Designing a helical minibinder against a minor tail protein

How do you grip a surface where greasy side chains lie among charges and exposed backbone? That is the problem posed by our target, a minor tail protein, whose site is built from strands and loops. Covering nonpolar groups tends to pay, but each polar group taken away from water needs a new partner.

Here is the target: MSTTVIRAIGELTPPPPEPVAVQIVEVHASRIELRAGDQTISVATLFSRGPSWVVDPSIPGVPPCPAFLVTNRSEAIDALTQVGHIYVAAKTGEIK

And here is our starting binder, 86 residues long: SLEEKVAKVLEKYADELEKILKENLREFRKALKEARENGESIRQVEAAAVRNLRRQVERLLKENGVSEEVTYDVIDIFLELLFALA

A model of the two together, with the target as the first chain:
């Protein structure tokens, strides 16, 4: 079986779905985003020059959840990480 | 410069931004009054106000092609105004 035939077979067979991945990106001094690729999922916004942050845990296409204050950047990141776990579970767990 | 870009956006969208600020200030003051009367969380009202103002300013500016960096600086300015005027 030649390398060319192997590549041609791969191109005709759709690849398996890629795993759902998220990342936390500090896009501005006052804004941290949870992203899936280029899509923004959830946002934390610095409040009153800090140290508090407002976390908007709402995910696009899901009924909105209340925003809430956290006391520092680390807690904002932790909150967005938890939203990320929920998002990933929803995207992959519903396929189970 | 970034400061000049922010100033130009503030001038260009002044009327729309003022409307957003006035509406959000009215709703924030109303929500604060209700929370105090009902013994409800002031912190929850504050968090909601931040989200509402951010979403509205963000929508206006991004729909009009304003860069993310300028948009986030404008949001910072209007959040300071909201809490200073409340």
């Amino acid at each position: 079986m030649s390398t060319t035939v192997i590549r041609a077979i791969g191109e005709l067979t759709p690849p398996p779905p890629e795993p759902v991945a998220v990342q936390i990106v500090e896009v501005h001094a006052s804004r941290i985003e949870l992203r899936a690729g280029d899509q923004t999922i959830s946002v934390a916004t610095l409040f009153s020059r800090g140290p508090s942050w407002v976390v908007d845990p709402s995910i696009p296409g899901v009924p909105p959840c209340p925003a809430f204050l956290v006391t520092n950047r680390s807690e904002a990141i932790d909150a967005l990480t938890q939203v990320g776990h929920i998002y990933v579970a929803a995207k992959t767990g519903e396929i189970k | 410069s970034l400061e000049e870009k922010v100033a130009k956006v503030l001038e260009k969208y002044a009327d729309e931004l003022e409307k957003i600020l006035k509406e959000n200030l009215r709703e924030f003051r109303k929500a604060l009054k209700e929370a105090r009367e009902n013994g409800e969380s002031i912190r929850q009202v504050e968090a909601a106000a931040v989200r509402n103002l951010r979403r509205q300013v963000e929508r206006l500016l991004k729909e009009n092609g304003v860069s993310e960096e300028v948009t986030y600086d404008v949001i910072d300015i209007f959040l300071e105004l909201l809490f200073a005027l409340a």

Every structure and binding outcome here is a computational estimate, and none has been measured.

The binder's second helix lies across the target's Phe47, Val54 and Ala67, while its third reaches His28, Ser30 and Arg49. Each round mutates the reference, meaning the best binder so far, which stays in place until a variant beats it.

We begin with Glu58→Arg in helix 2, where the glutamate forms a salt bridge with target Arg31. The mutation is predicted to be very harmful. No reliable binding pose emerges, plausibly because an attraction has become a repulsion.

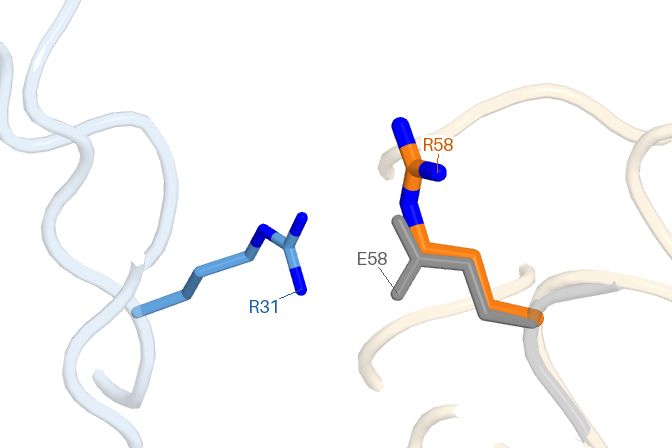
Glu58→Arg beside target Arg31, with the old side chain gray, the new one orange and the target blue. Throughout, dashed lines are the polar contacts of just the one model drawn; some don't hold up in repeat predictions, and the text doesn't count them.

Round two pairs Asp73→Ile with Leu79→Ile in helix 3. The aspartate hydrogen-bonds to target His28, and the leucine grazes target Thr45 and Leu46. Together they are predicted to destabilize the complex severely, leaving its geometry uncertain. The lost hydrogen bond is a suspect, though the two effects cannot be separated here.

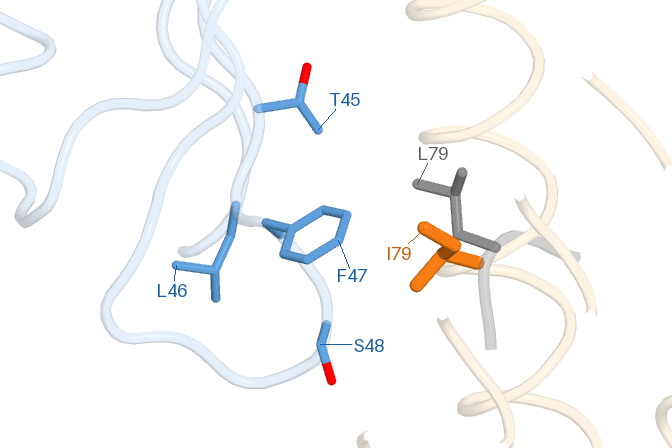
Leu79→Ile near target Thr45, Leu46, Phe47 and Ser48.

Next comes Glu69→Leu, at a helix 3 position that only brushes target His28. The prediction is of great harm, with no dependable pose. So faint a contact does not explain it.

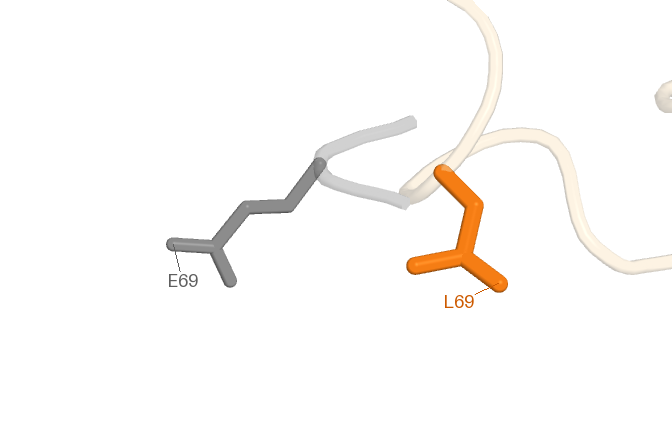
Glu69→Leu, with no target residue close enough to draw.

Glu80→Gln alters the helix 3 residue that makes a salt bridge with target Arg49. This is predicted to be strongly destabilizing, and the binder cannot be placed with confidence. Glutamine has much the same shape, which suggests that the charge matters.

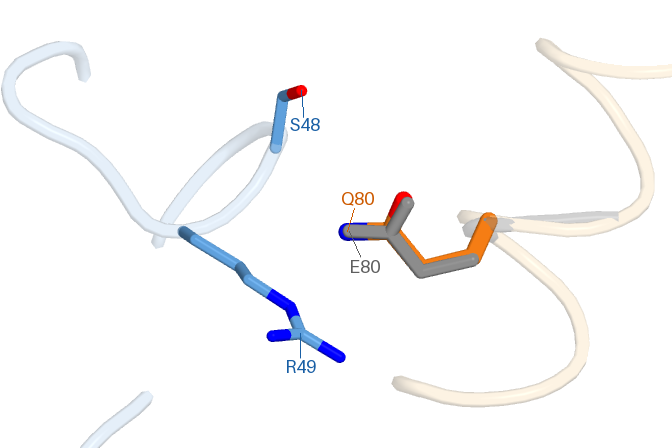
Glu80→Gln with target Ser48 and Arg49.

Round five combines Lys33→Arg, away from the interface in helix 1, with Arg54→Lys in helix 2. The old arginine rests on target Val43, hydrogen-bonds to Thr45 and pairs with Asp56, though it lies near the target's positive Arg31. The pair is predicted to be very harmful, and no clear pose results. Perhaps lysine keeps the repulsion while losing arginine's compensating bonds.

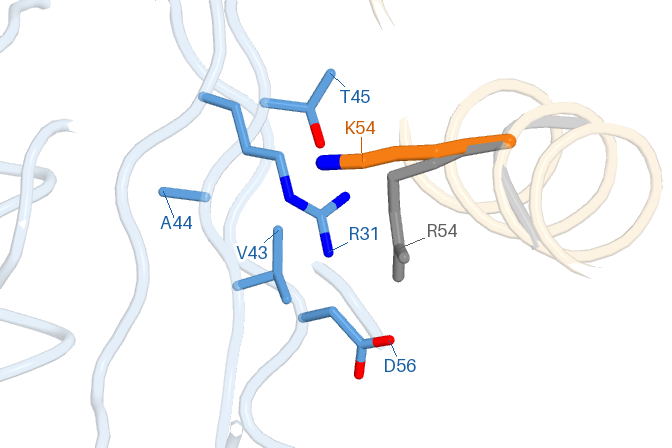
Arg54→Lys among target Arg31, Val43, Thr45 and Asp56.

Now take Ala47→Lys with Glu69→Lys. The alanine, in helix 2, nestles against target Val54, Ala67 and Phe68, while the glutamate skims target His28. Severe destabilization is predicted, without a trustworthy pose. A long, charged side chain probably suits that nonpolar patch poorly, but losing Glu69 could also be responsible.

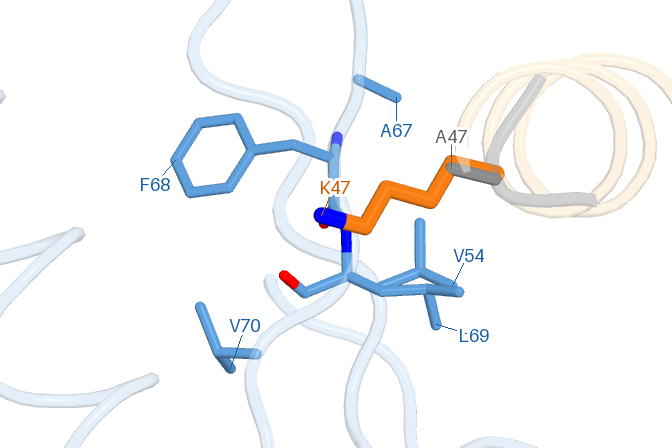
Ala47→Lys against target Val54, Ala67 and Phe68.

Round seven brings Arg43→Tyr and Asp76→His. The arginine leans on target Leu69 from helix 2, and the aspartate hydrogen-bonds to target Ser30 from helix 3. The combination is predicted to do substantial harm, and the binding mode is unresolved. Either new ring might fit badly.

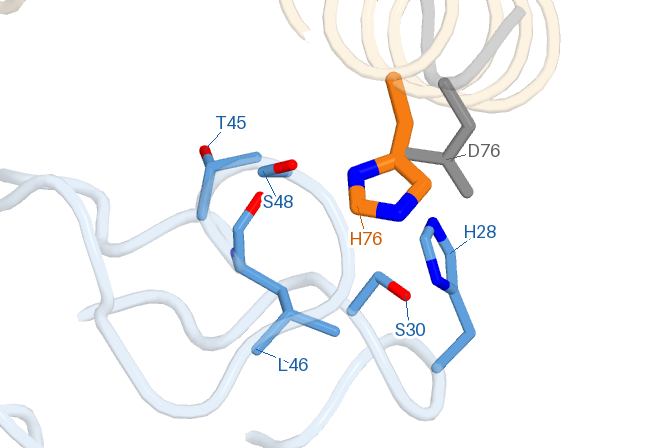
Asp76→His near target His28, Ser30 and Thr45.

Round eight makes Arg26→Glu in helix 1 and Val45→Ala in helix 2, where neither original residue steadily touches the target. These are predicted to be helpful, and both enter the reference. The new residues also lack steady contacts, but binder Arg55 gains a hydrogen bond to target Ser58. Any benefit is presumably indirect, perhaps through overall charge or alanine's preference for helices.

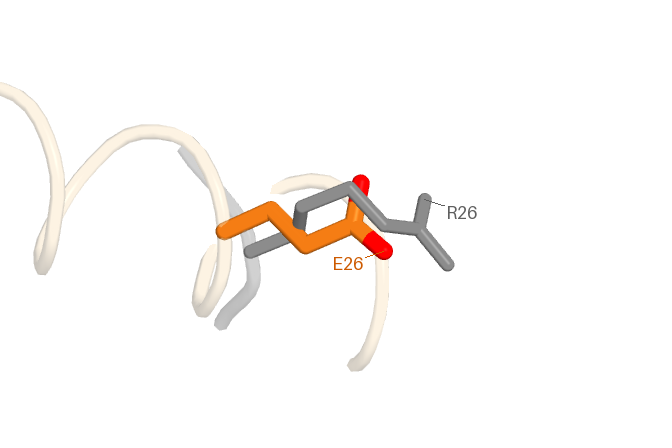
Arg26→Glu, with no target residue within drawing range.

Asp73→Ser replaces the hydrogen-bond partner of target His28. It is predicted to destabilize the complex greatly, leaving no convincing pose. Taken with the earlier isoleucine, this suggests that the histidine favors a carboxylate opposite it.

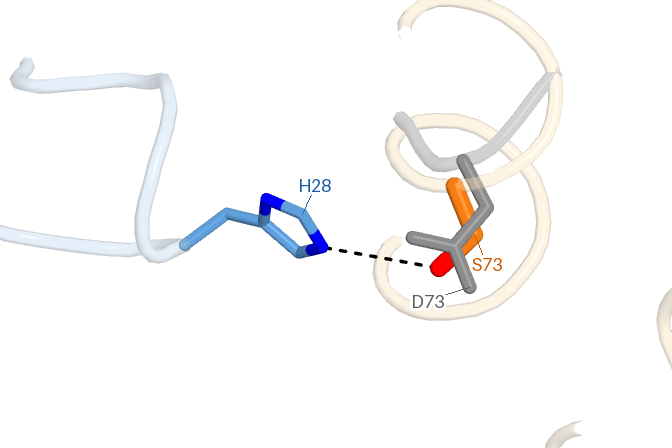
Asp73→Ser beside target His28.

In round ten, helix 2 receives Glu46→Gln and Asn52→Asp. The glutamate lies against target Phe47, and the asparagine has no lasting contact. The predicted effect is very harmful, with the pose in doubt. The contacts do not reveal which mutation is to blame.

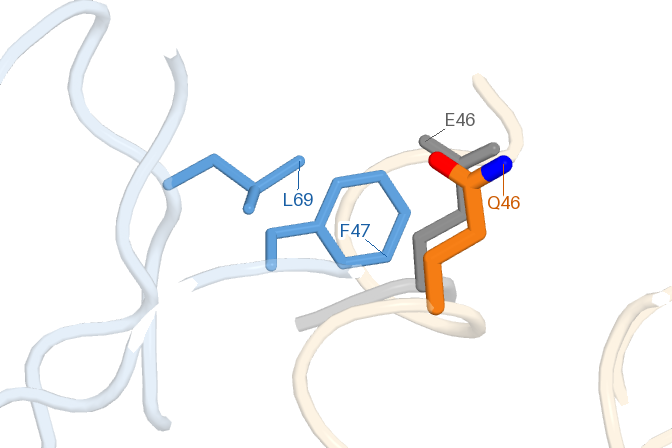
Glu46→Gln with target Phe47 and Leu69.

Arg51→Phe changes a helix 2 residue that forms a salt bridge with target Asp56, touches Pro66 and Ala67, and hydrogen-bonds to Ser58 and the Cys65 backbone. The complex is predicted to be much less stable, and no firm pose appears. A phenyl ring cannot supply those polar bonds, which is the likely reason.

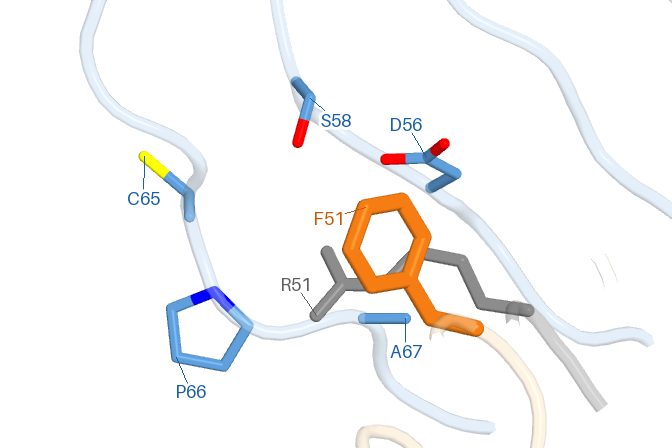
Arg51→Phe among target Asp56, Ser58, Cys65, Pro66 and Ala67.

Round twelve joins Arg43→Lys to Glu46→Gln, at positions resting on target Leu69 and Phe47, respectively. The pair is predicted to stabilize the complex, and both are carried forward. Each keeps the same partner, so the contacts leave the gain unexplained. Since Gln46 is tolerated here, suspicion for round ten shifts toward Asn52→Asp.

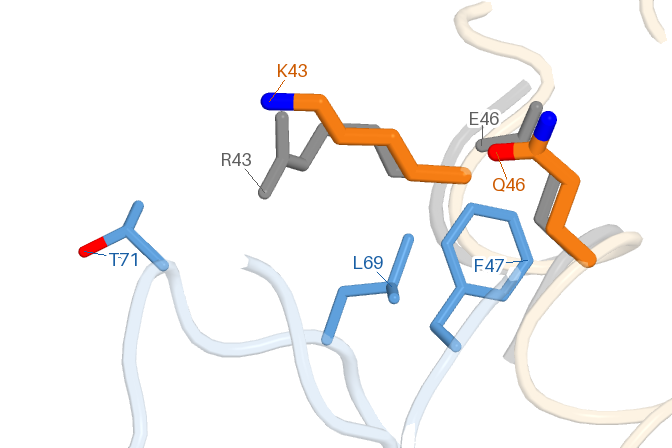
Glu46→Gln and Arg43→Lys near target Phe47, Leu69 and Thr71.

Then come Arg55→Ile and Leu79→Thr. The arginine, in helix 2, bonds with target Asp56 and Ser58, while the leucine just reaches target Thr45. This is predicted to be harmful. Isoleucine merely grazes Asp56, threonine brushes target Ser48, and binder Arg51 comes off target Pro66. The missing salt bridge is a reasonable explanation, though threonine may contribute.

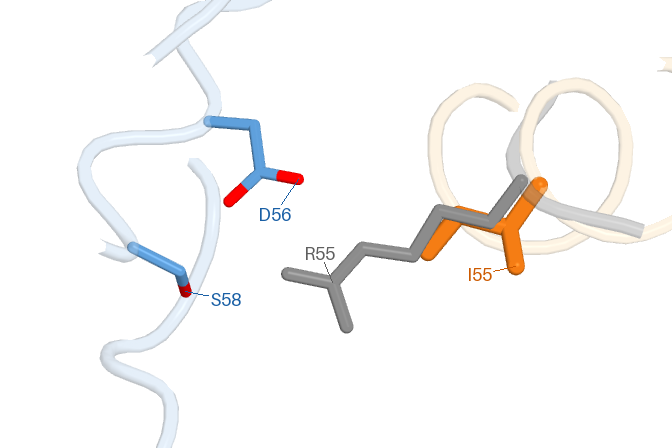
Arg55→Ile with target Asp56 and Ser58.

Arg54→Ser removes a side chain that touches target Val43 and pairs with Asp56, close to target Arg31. The mutation is predicted to be helpful and joins the reference. Serine makes only light contact with target Thr45. Elsewhere, binder Glu68 gains a salt bridge to target Arg35, although it and binder Glu58 approach the target's negative Glu33, and binder Arg55 loses its bond to Ser58. Relief of repulsion from Arg31, which lysine would not offer, may outweigh these costs.

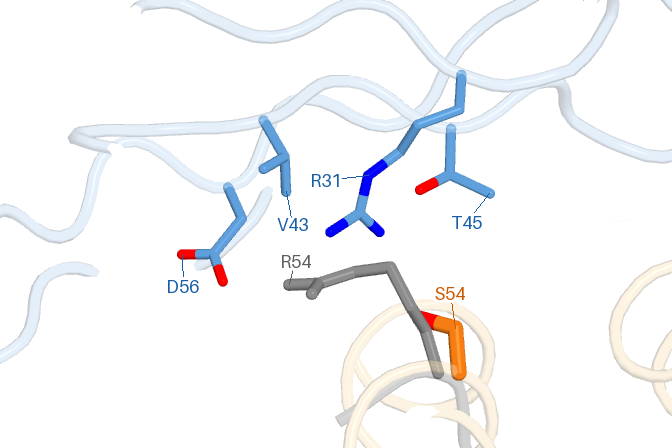
Arg54→Ser among target Arg31, Val43, Thr45 and Asp56.

What about Glu58→Val? The glutamate now has both an attractive neighbor, target Arg31, and a repulsive one, target Glu33. Replacing it is predicted to be very harmful. Valine makes no steady contact, so, as in round one, the salt bridge appears worth keeping.

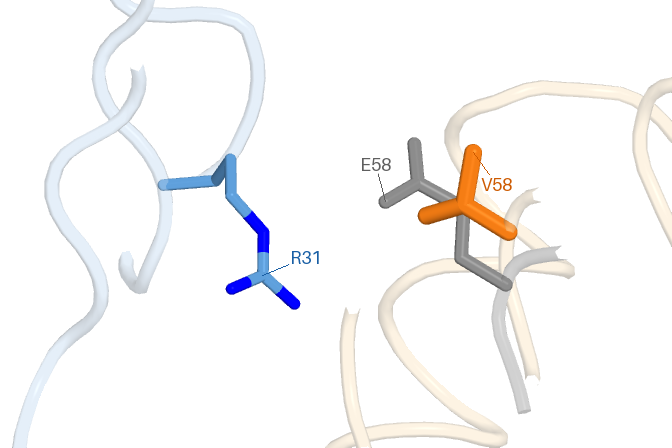
Glu58→Val beside target Arg31.

Round sixteen makes Lys33→Arg alone, at a position clear of the target. It is predicted to be harmless but brings no clear gain, so the reference keeps lysine. Arginine finds no partner either, which points to Arg54→Lys as the likelier trouble in round five.

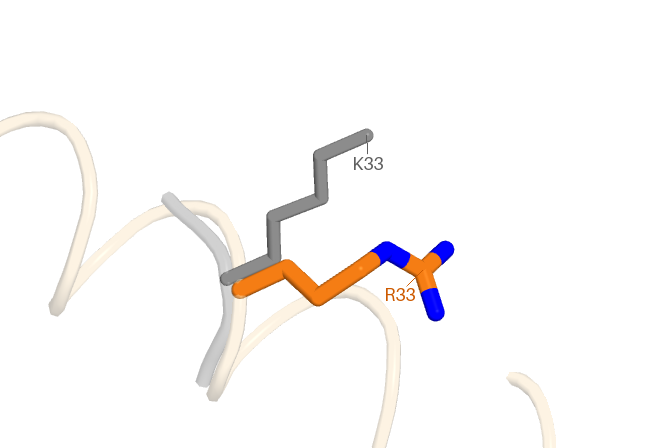
Lys33→Arg, with no target residue near enough to show.

Leu79→Ile also returns alone, where leucine lightly touches target Thr45 and Leu46. It is predicted to destabilize the complex. Isoleucine grazes those residues and Ser48, so the contacts say little about why.

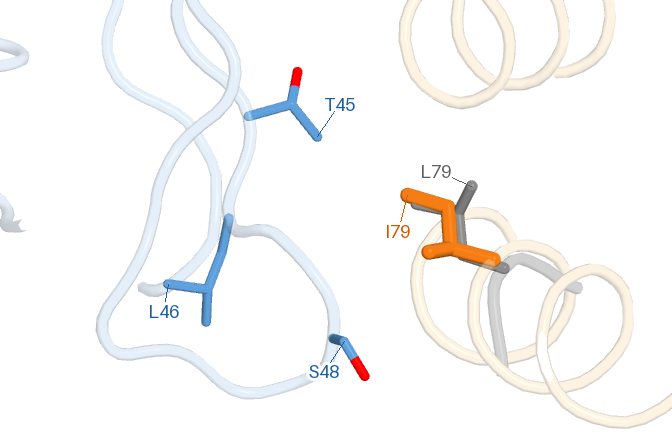
Leu79→Ile near target Thr45, Leu46 and Ser48.

Leu79→Gln puts an amide in place of that same loosely packed leucine. This is predicted to stabilize the complex and becomes the reference. Glutamine hydrogen-bonds to the backbone of target Leu46 and Ser48, and binder Glu80 and Phe83 also gain contacts with Ser48. Binder Tyr72 trades a hydrogen bond with target Glu33 for one with Arg31 and leaves Val27. Glutamine seems to combine the polarity that isoleucine lacks with the reach that threonine lacks.

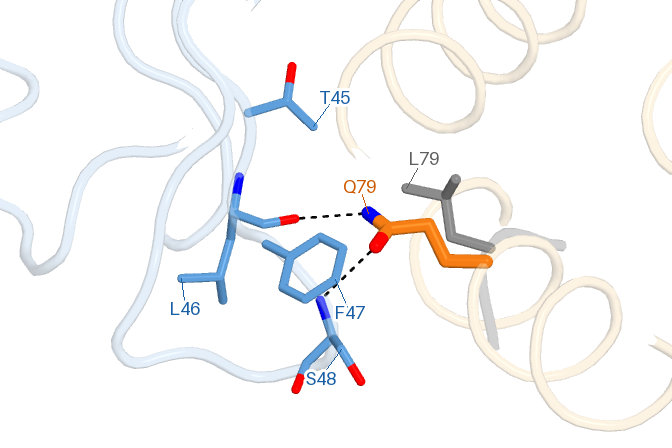
Leu79→Gln with target Thr45, Leu46, Phe47 and Ser48.

That gives our best design, carrying Arg26→Glu, Arg43→Lys, Val45→Ala, Glu46→Gln, Arg54→Ser and Leu79→Gln. Its complex is predicted to be far more stable than the starting one, and its interface is modelled with confidence.

Its sequence is: SLEEKVAKVLEKYADELEKILKENLEEFRKALKEARENGESIKQAQAAAVRNLSRQVERLLKENGVSEEVTYDVIDIFQELLFALA

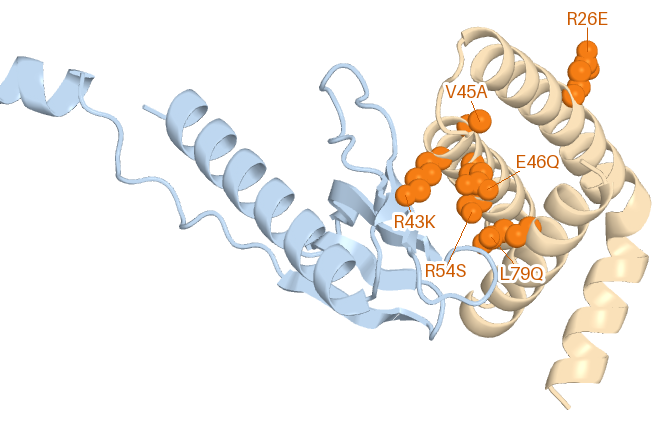
The whole final complex, with the target pale blue, the binder pale orange and the mutated side chains as orange spheres.

So what does this target want? On binder helix 2, the predictions favor compact nonpolar residues, Ala47 and Val50, over the patch around target Val54, though neither is tested alone. They favor arginines at 51 and 55 near target Asp56, glutamate at 58 opposite target Arg31, and a small, neutral serine at 54.

On helix 3, Tyr72 and Phe83 provide aromatic packing, and the predictions favor Glu69 and Asp73 beside target His28, Glu80 near target Arg49 and, less certainly, Asp76 at target Ser30. At 79, they prefer a glutamine that reaches the target's backbone. They argue against removing these acids, putting hydrophobic residues in place of the bonded arginines, or bringing positive charge close to target Arg31.